# Substitutions in a minibinder against an NYN domain-containing protein

The target is an NYN domain-containing protein: MRDRSRALPREFRDRALHLVDIENLTGTGLPDPRAVQRARHALNGAVPVGAGDLVVVGSSHAAALAIFEGWGVARFVWRSGHDGADLALLGVLEEDVTTRFDHVVIASGDGIFAEAAARLGAGGCDVTVVAREGGISRRLWTAVQDVRLLRHPGAPGPAVARSAGGGFTTAA

The starting binder is: GEIDMEELGEFVKRVKKTVDTKKFMKMSKEEQLDVLAKNGLVQKYMEDLGFNEQEKEEVLEIILPILIRFIRKQ

All structures and effects on binding described here are computed predictions, not laboratory measurements.

1. With Asp4 to Val and Glu61 to Gln, the binder is predicted to bind worse than its parent, the starting design. In binder helix 5, Gln61 keeps the glutamate's hydrogen bond and packing with target His61, while position 4, in the binder's strand, still only grazes the target. Both substitutions remove negative charge, but the contacts do not explain the decline.

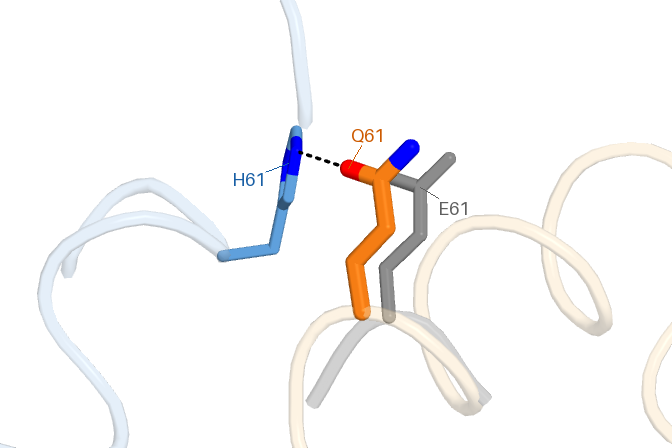
Binder Glu61 to Gln beside target His61, with the old side chain gray, the new one orange and the target blue. The close-ups each come from a single predicted structure, whose polar contacts are dashed; the discussion ignores those that don't recur across predictions.

2. Changing Gln54 to Lys makes no appreciable difference to predicted binding. Neither side chain has a lasting contact with the target from this part of helix 5, so the added charge probably finds no partner. The parent stays.

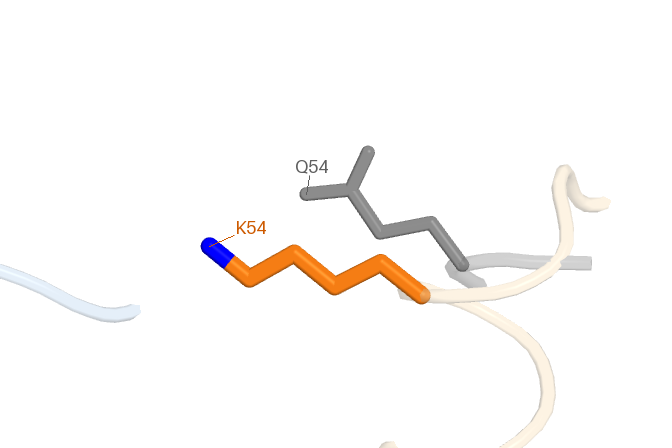
Binder Gln54 to Lys, with no target residue near enough to draw.

3. The Leu8 to Phe mutant is modelled as a looser binder than the parent and is dropped. In binder helix 1, the new ring meets target Phe68 just as leucine does, but binder Arg69 loses its packing against target Leu65. The extra bulk may disturb how helix 5 sits.

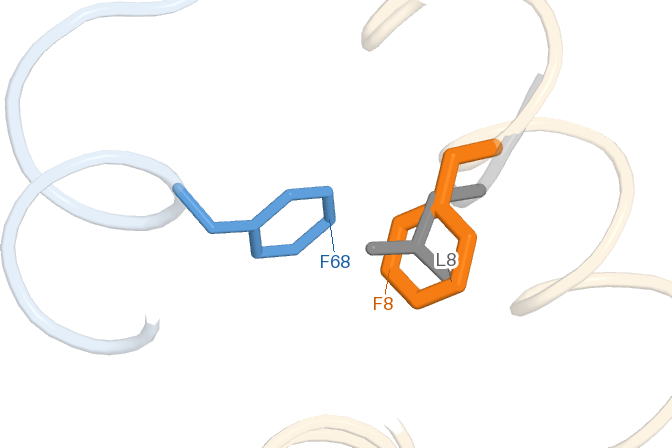
Binder Leu8 to Phe beside target Phe68.

4. Carrying Glu2 to Ser, Arg69 to Tyr and Phe70 to Met, the binder improves in predicted binding and becomes the parent. In the strand, Ser2 hydrogen-bonds to target Arg75, replacing the glutamate's salt bridge to it and packing against target Arg75 and Val77. In helix 5, Tyr69 gives up the salt bridge to target Glu69, still lies against that residue and target Leu65, and also reaches target Phe68. Met70 touches Phe68 too, where the phenylalanine has no persistent contact. Better burial of this hydrophobic patch may outweigh the lost ion pairs, though no single substitution can be credited.

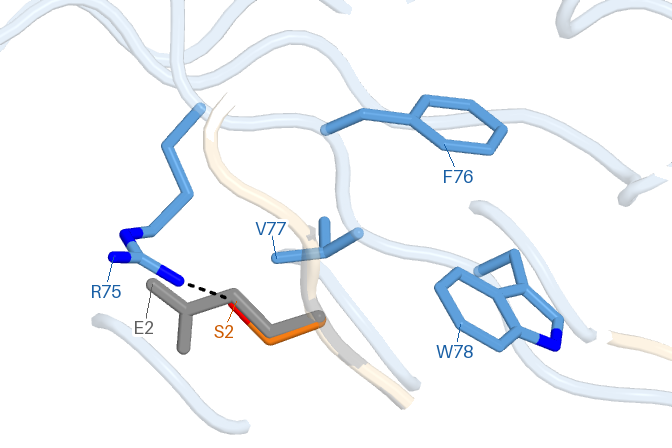
Binder Glu2 to Ser beside target Arg75, Phe76, Val77 and Trp78.

5. If Gly1 to Lys and Glu58 to Ser are made, the binder is expected to bind worse, so the parent stands. Lys1 leans on target Trp78 but lacks glycine's main-chain hydrogen bond to it. In helix 5, Ser58 hydrogen-bonds to target His61 and Trp78, without the glutamate's bond to target Ser80 or its packing against His61. Weaker strand pairing or the shorter reach of serine could be responsible.

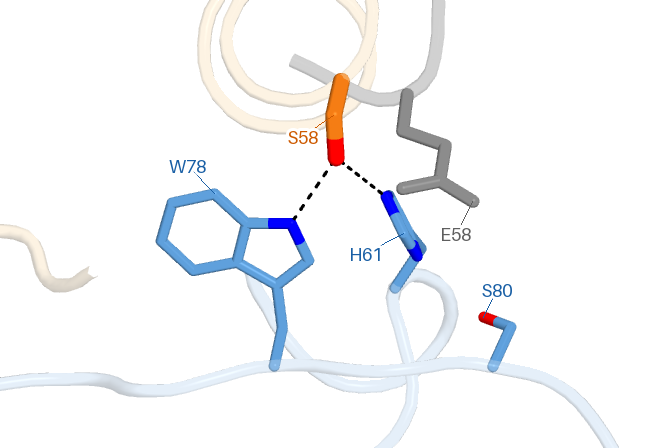
Binder Glu58 to Ser beside target His61, Trp78 and Ser80.

6. The substitution Lys23 to Glu leaves computed binding about the same and is not kept. This helix 2 position makes no stable contact with the target either way, which probably explains why it tolerates a reversal of charge.

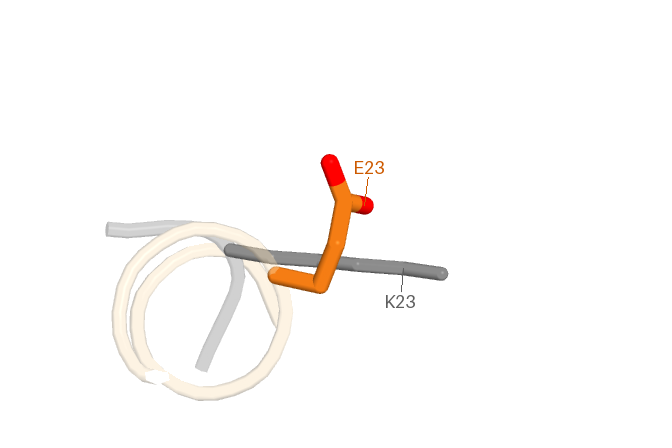
Binder Lys23 to Glu, with no target residue near enough to draw.

7. The mutant with Gly1 to Pro, Ile62 to Arg and Ile66 to Val is predicted to be far looser than the parent. It has no reliable bound arrangement, so only the parent's contacts offer clues. There, Ile62 nestles among target His61, Ala64, Phe76 and Trp78, Ile66 covers target Leu65 and Phe68, and Gly1 pairs with the Trp78 backbone. Arginine would put a charge in a largely nonpolar site, valine would fill less space, and proline would constrain the main chain. Any of these could contribute.

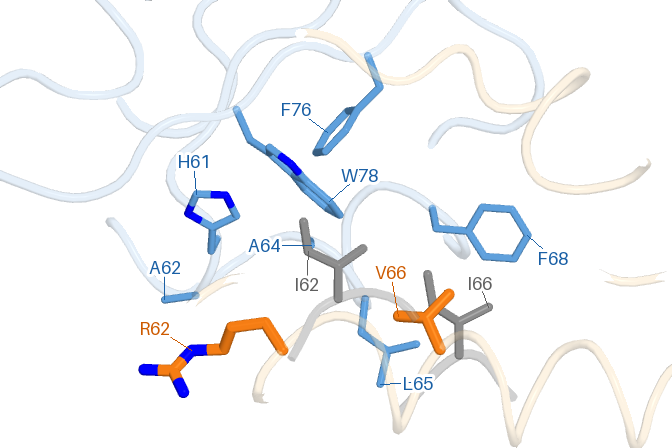
Binder Ile62 to Arg and Ile66 to Val, with target residues including His61, Ala64, Leu65, Phe68, Phe76 and Trp78.

8. With Gly1 to Val and Asp4 to Lys, the binder is impaired in predicted binding. Like lysine before it, Val1 contacts target Trp78 but loses the main-chain hydrogen bond, while Lys4, like the aspartate, merely brushes target Ala74 and Arg75. Elsewhere, binder Glu58 loses its hydrogen bond to Trp78 and binder Glu61 its packing against target His61, although binder Lys73 gains a salt bridge to target Glu69. The repeated backbone loss suggests that glycine suits position 1, but no mutant isolates it.

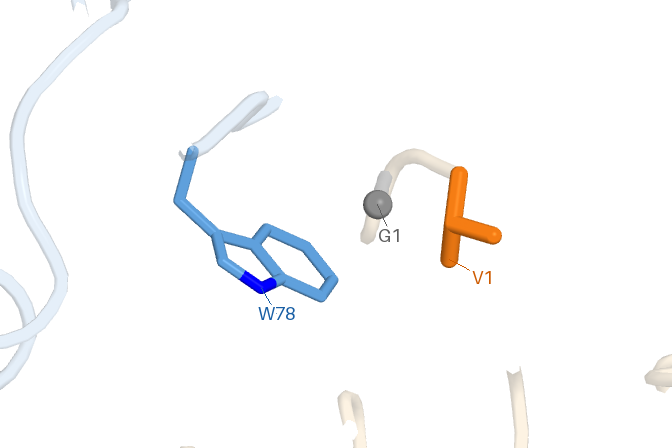
Binder Gly1 to Val beside target Trp78.

9. Given Glu58 to Arg, the binder is expected to bind far worse, and it cannot be placed on the target with confidence. The parent's glutamate hydrogen-bonds to target Trp78 and Ser80 and rests against target His61. Arginine is longer, positive, and a hydrogen-bond donor rather than an acceptor, so it presumably cannot fill that role. Together with the serine mutant, this suggests that both reach and chemistry matter here.

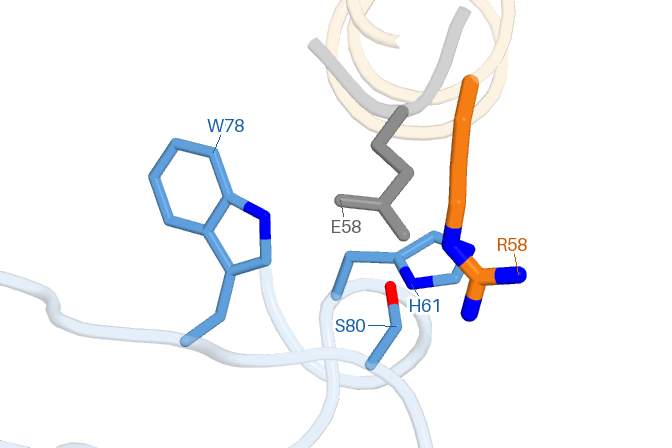
Binder Glu58 to Arg, laid onto the parent's pose, beside target His61, Trp78 and Ser80.

10. Shortening Glu61 to Asp brings essentially no change in predicted binding, and the parent is retained. Asp61 still sits against target His61 but no longer hydrogen-bonds to it, so that bond appears to be dispensable.

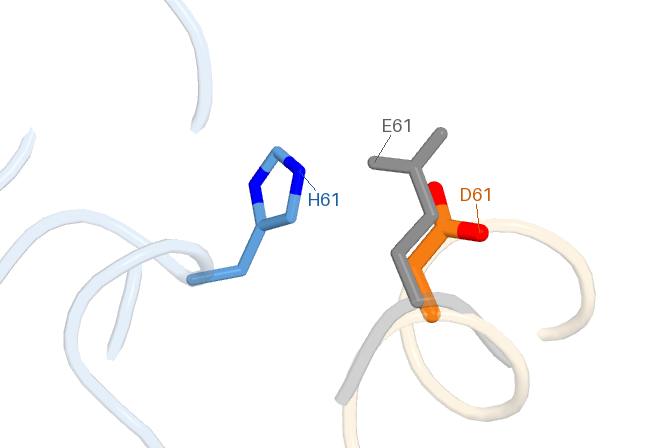
Binder Glu61 to Asp beside target His61.

11. The mutant with Asn52 to Ser and Met70 to Val is modelled as tighter than the parent and replaces it. Position 52, in a binder loop, has no consistent target contact before or after, and Val70 meets target Phe68 as methionine does. A compact side chain may lose less freedom on binding, or the loop may settle differently, but the contacts do not reveal which substitution helps.

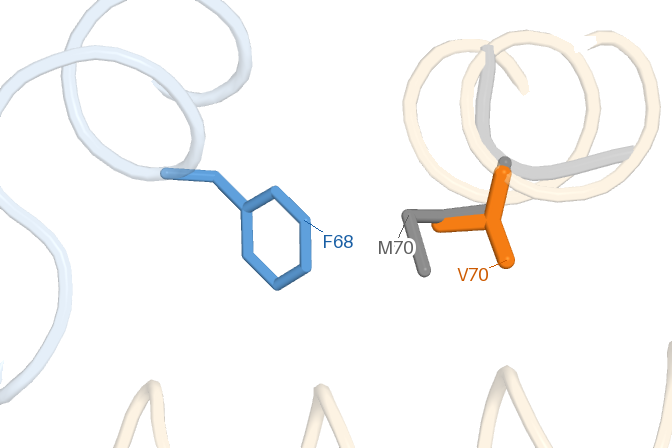
Binder Met70 to Val beside target Phe68.

12. Carrying Leu64 to Ala, the binder improves in computed binding and becomes the parent. Neither side chain engages the target steadily from this helix 5 position, so the effect looks indirect. Binder Phe51 now reaches target Trp78 and binder Pro65 meets target Leu65, while binder Val70 loses its contact with target Phe68. Removing bulk may let the helix and the preceding loop seat more favorably.

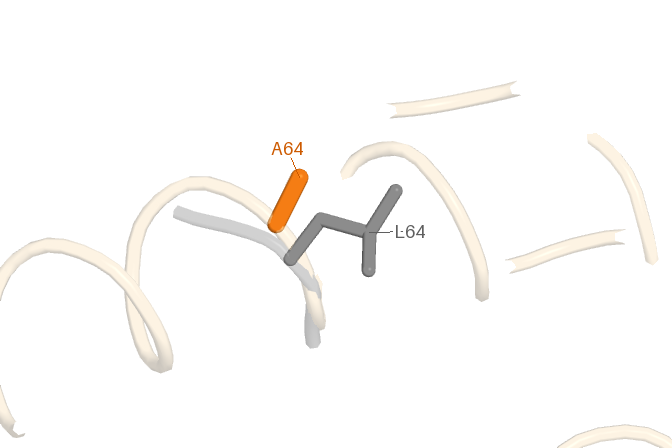
Binder Leu64 to Ala, with no target residue near enough to draw.

13. If Gln54 to Thr is made, the binder is predicted to bind about equally well, so the parent stays. The glutamine only skims target Ser80, and threonine makes no lasting contact. As with lysine earlier, this side chain seems to matter little.

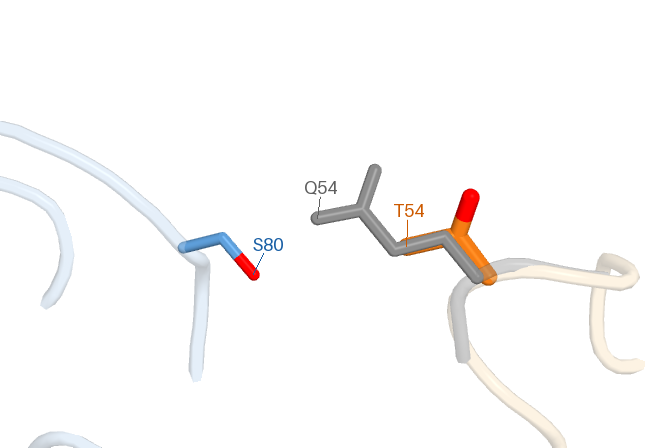
Binder Gln54 to Thr near target Ser80.

14. Combining Gly9 to Ile, Glu61 to Asp and Ile62 to Lys gives a large decline in predicted binding, with no dependable model of the complex. In the parent, Gly9 of helix 1 grazes target Phe68, Glu61 hydrogen-bonds to target His61, and Ile62 fits against target His61, Ala64 and Trp78. Asp61 alone is tolerated in an earlier parent, so suspicion falls on burying a lysine at position 62 or on crowding at position 9.

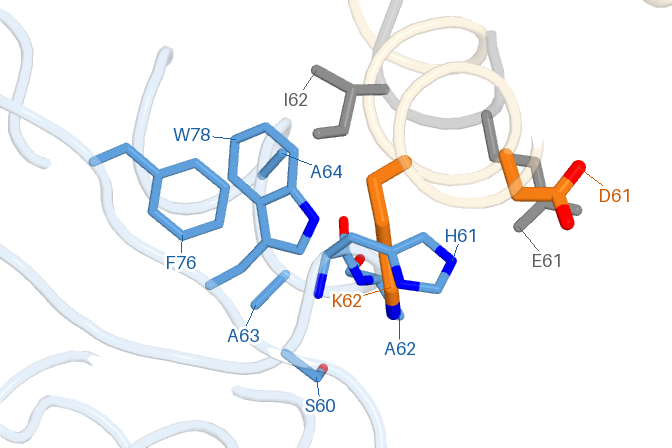
Binder Ile62 to Lys and Glu61 to Asp, laid onto the parent's pose, with target residues including His61, Ala64, Phe76 and Trp78.

15. The mutant with Asp4 to Glu, Glu6 to Arg and Ile62 to His is predicted to be far looser than the parent, and its placement on the target is uncertain. The parent's Asp4 only brushes target Ala74 and Arg75, and its Glu6 target Val73. The likelier cause is a polar ring replacing the isoleucine that lies against target His61, Ala64 and Trp78, though the other substitutions cannot be excluded.

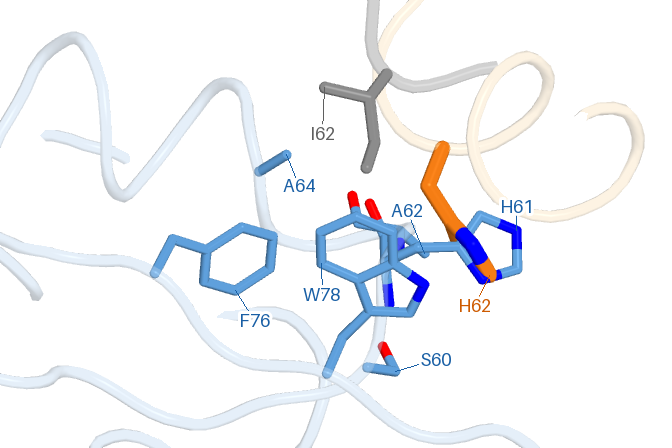
Binder Ile62 to His, laid onto the parent's pose, with target residues including His61, Ala64, Phe76 and Trp78.

16. With Ile3 to Val, the binder is essentially unchanged in predicted binding, and the parent is kept. Val3 preserves the main-chain hydrogen bond to target Phe76 and the contact with target Trp78, and adds packing against Phe76. Both side chains are beta-branched and suit a strand, which probably makes them interchangeable here.

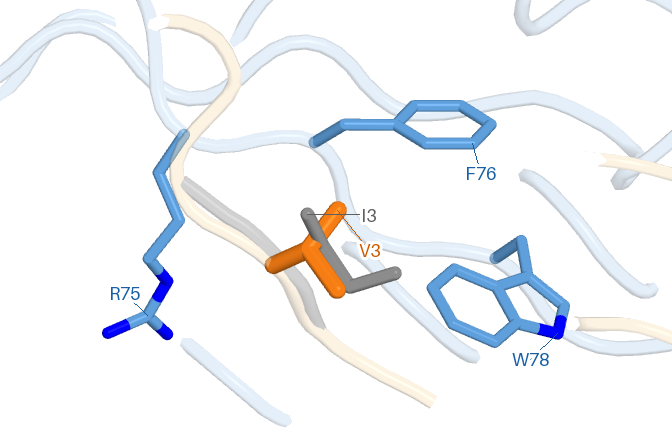
Binder Ile3 to Val beside target Arg75, Phe76 and Trp78.

The best design is mutant 12, which is predicted to bind far better than the starting binder. It differs from the start by Glu2 to Ser, Asn52 to Ser, Leu64 to Ala, Arg69 to Tyr and Phe70 to Val.

Its sequence is: GSIDMEELGEFVKRVKKTVDTKKFMKMSKEEQLDVLAKNGLVQKYMEDLGFSEQEKEEVLEIIAPILIYVIRKQ

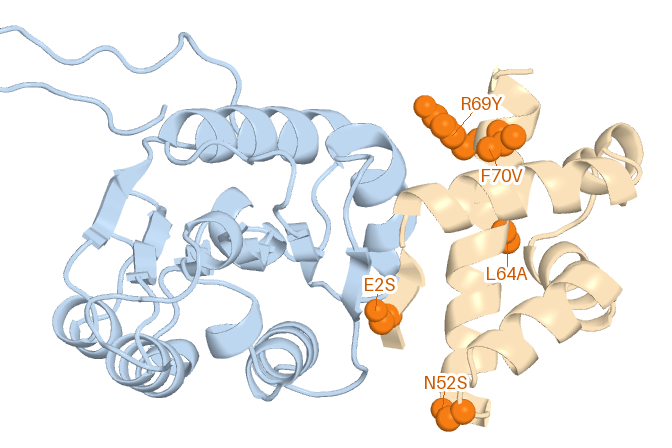
The final complex, with the target pale blue, the binder pale orange and side chains that differ from the start as orange spheres.

The predictions favor a binder that pairs with the target's strand and covers the hydrophobic surface beside it. Binder Gly1, Ile3 and Met5 make main-chain hydrogen bonds to target Trp78, Phe76 and Ala74, respectively. Glycine seems preferred at position 1, isoleucine or valine serves at 3, and Met5 extends its nonpolar side chain to target Ala64, Ile67, Phe68 and Phe76.

Around target His61 and Trp78, the predictions favor glutamate at binder position 58 and an aliphatic side chain at 62, supported by binder Phe51 and Val59. Over target Leu65 and Phe68, they favor nonpolar or aromatic cover, supplied by binder Pro65, Ile66 and Tyr69, with a small residue away from the interface at 64. The starting salt bridges appear dispensable, and binder positions 23, 54 and 61 tolerate the single substitutions tried.

They disfavor arginine at binder position 58 and phenylalanine at 8. On the evidence of combined substitutions only, they also disfavor replacing binder Gly1 or putting a charged or polar side chain at position 62.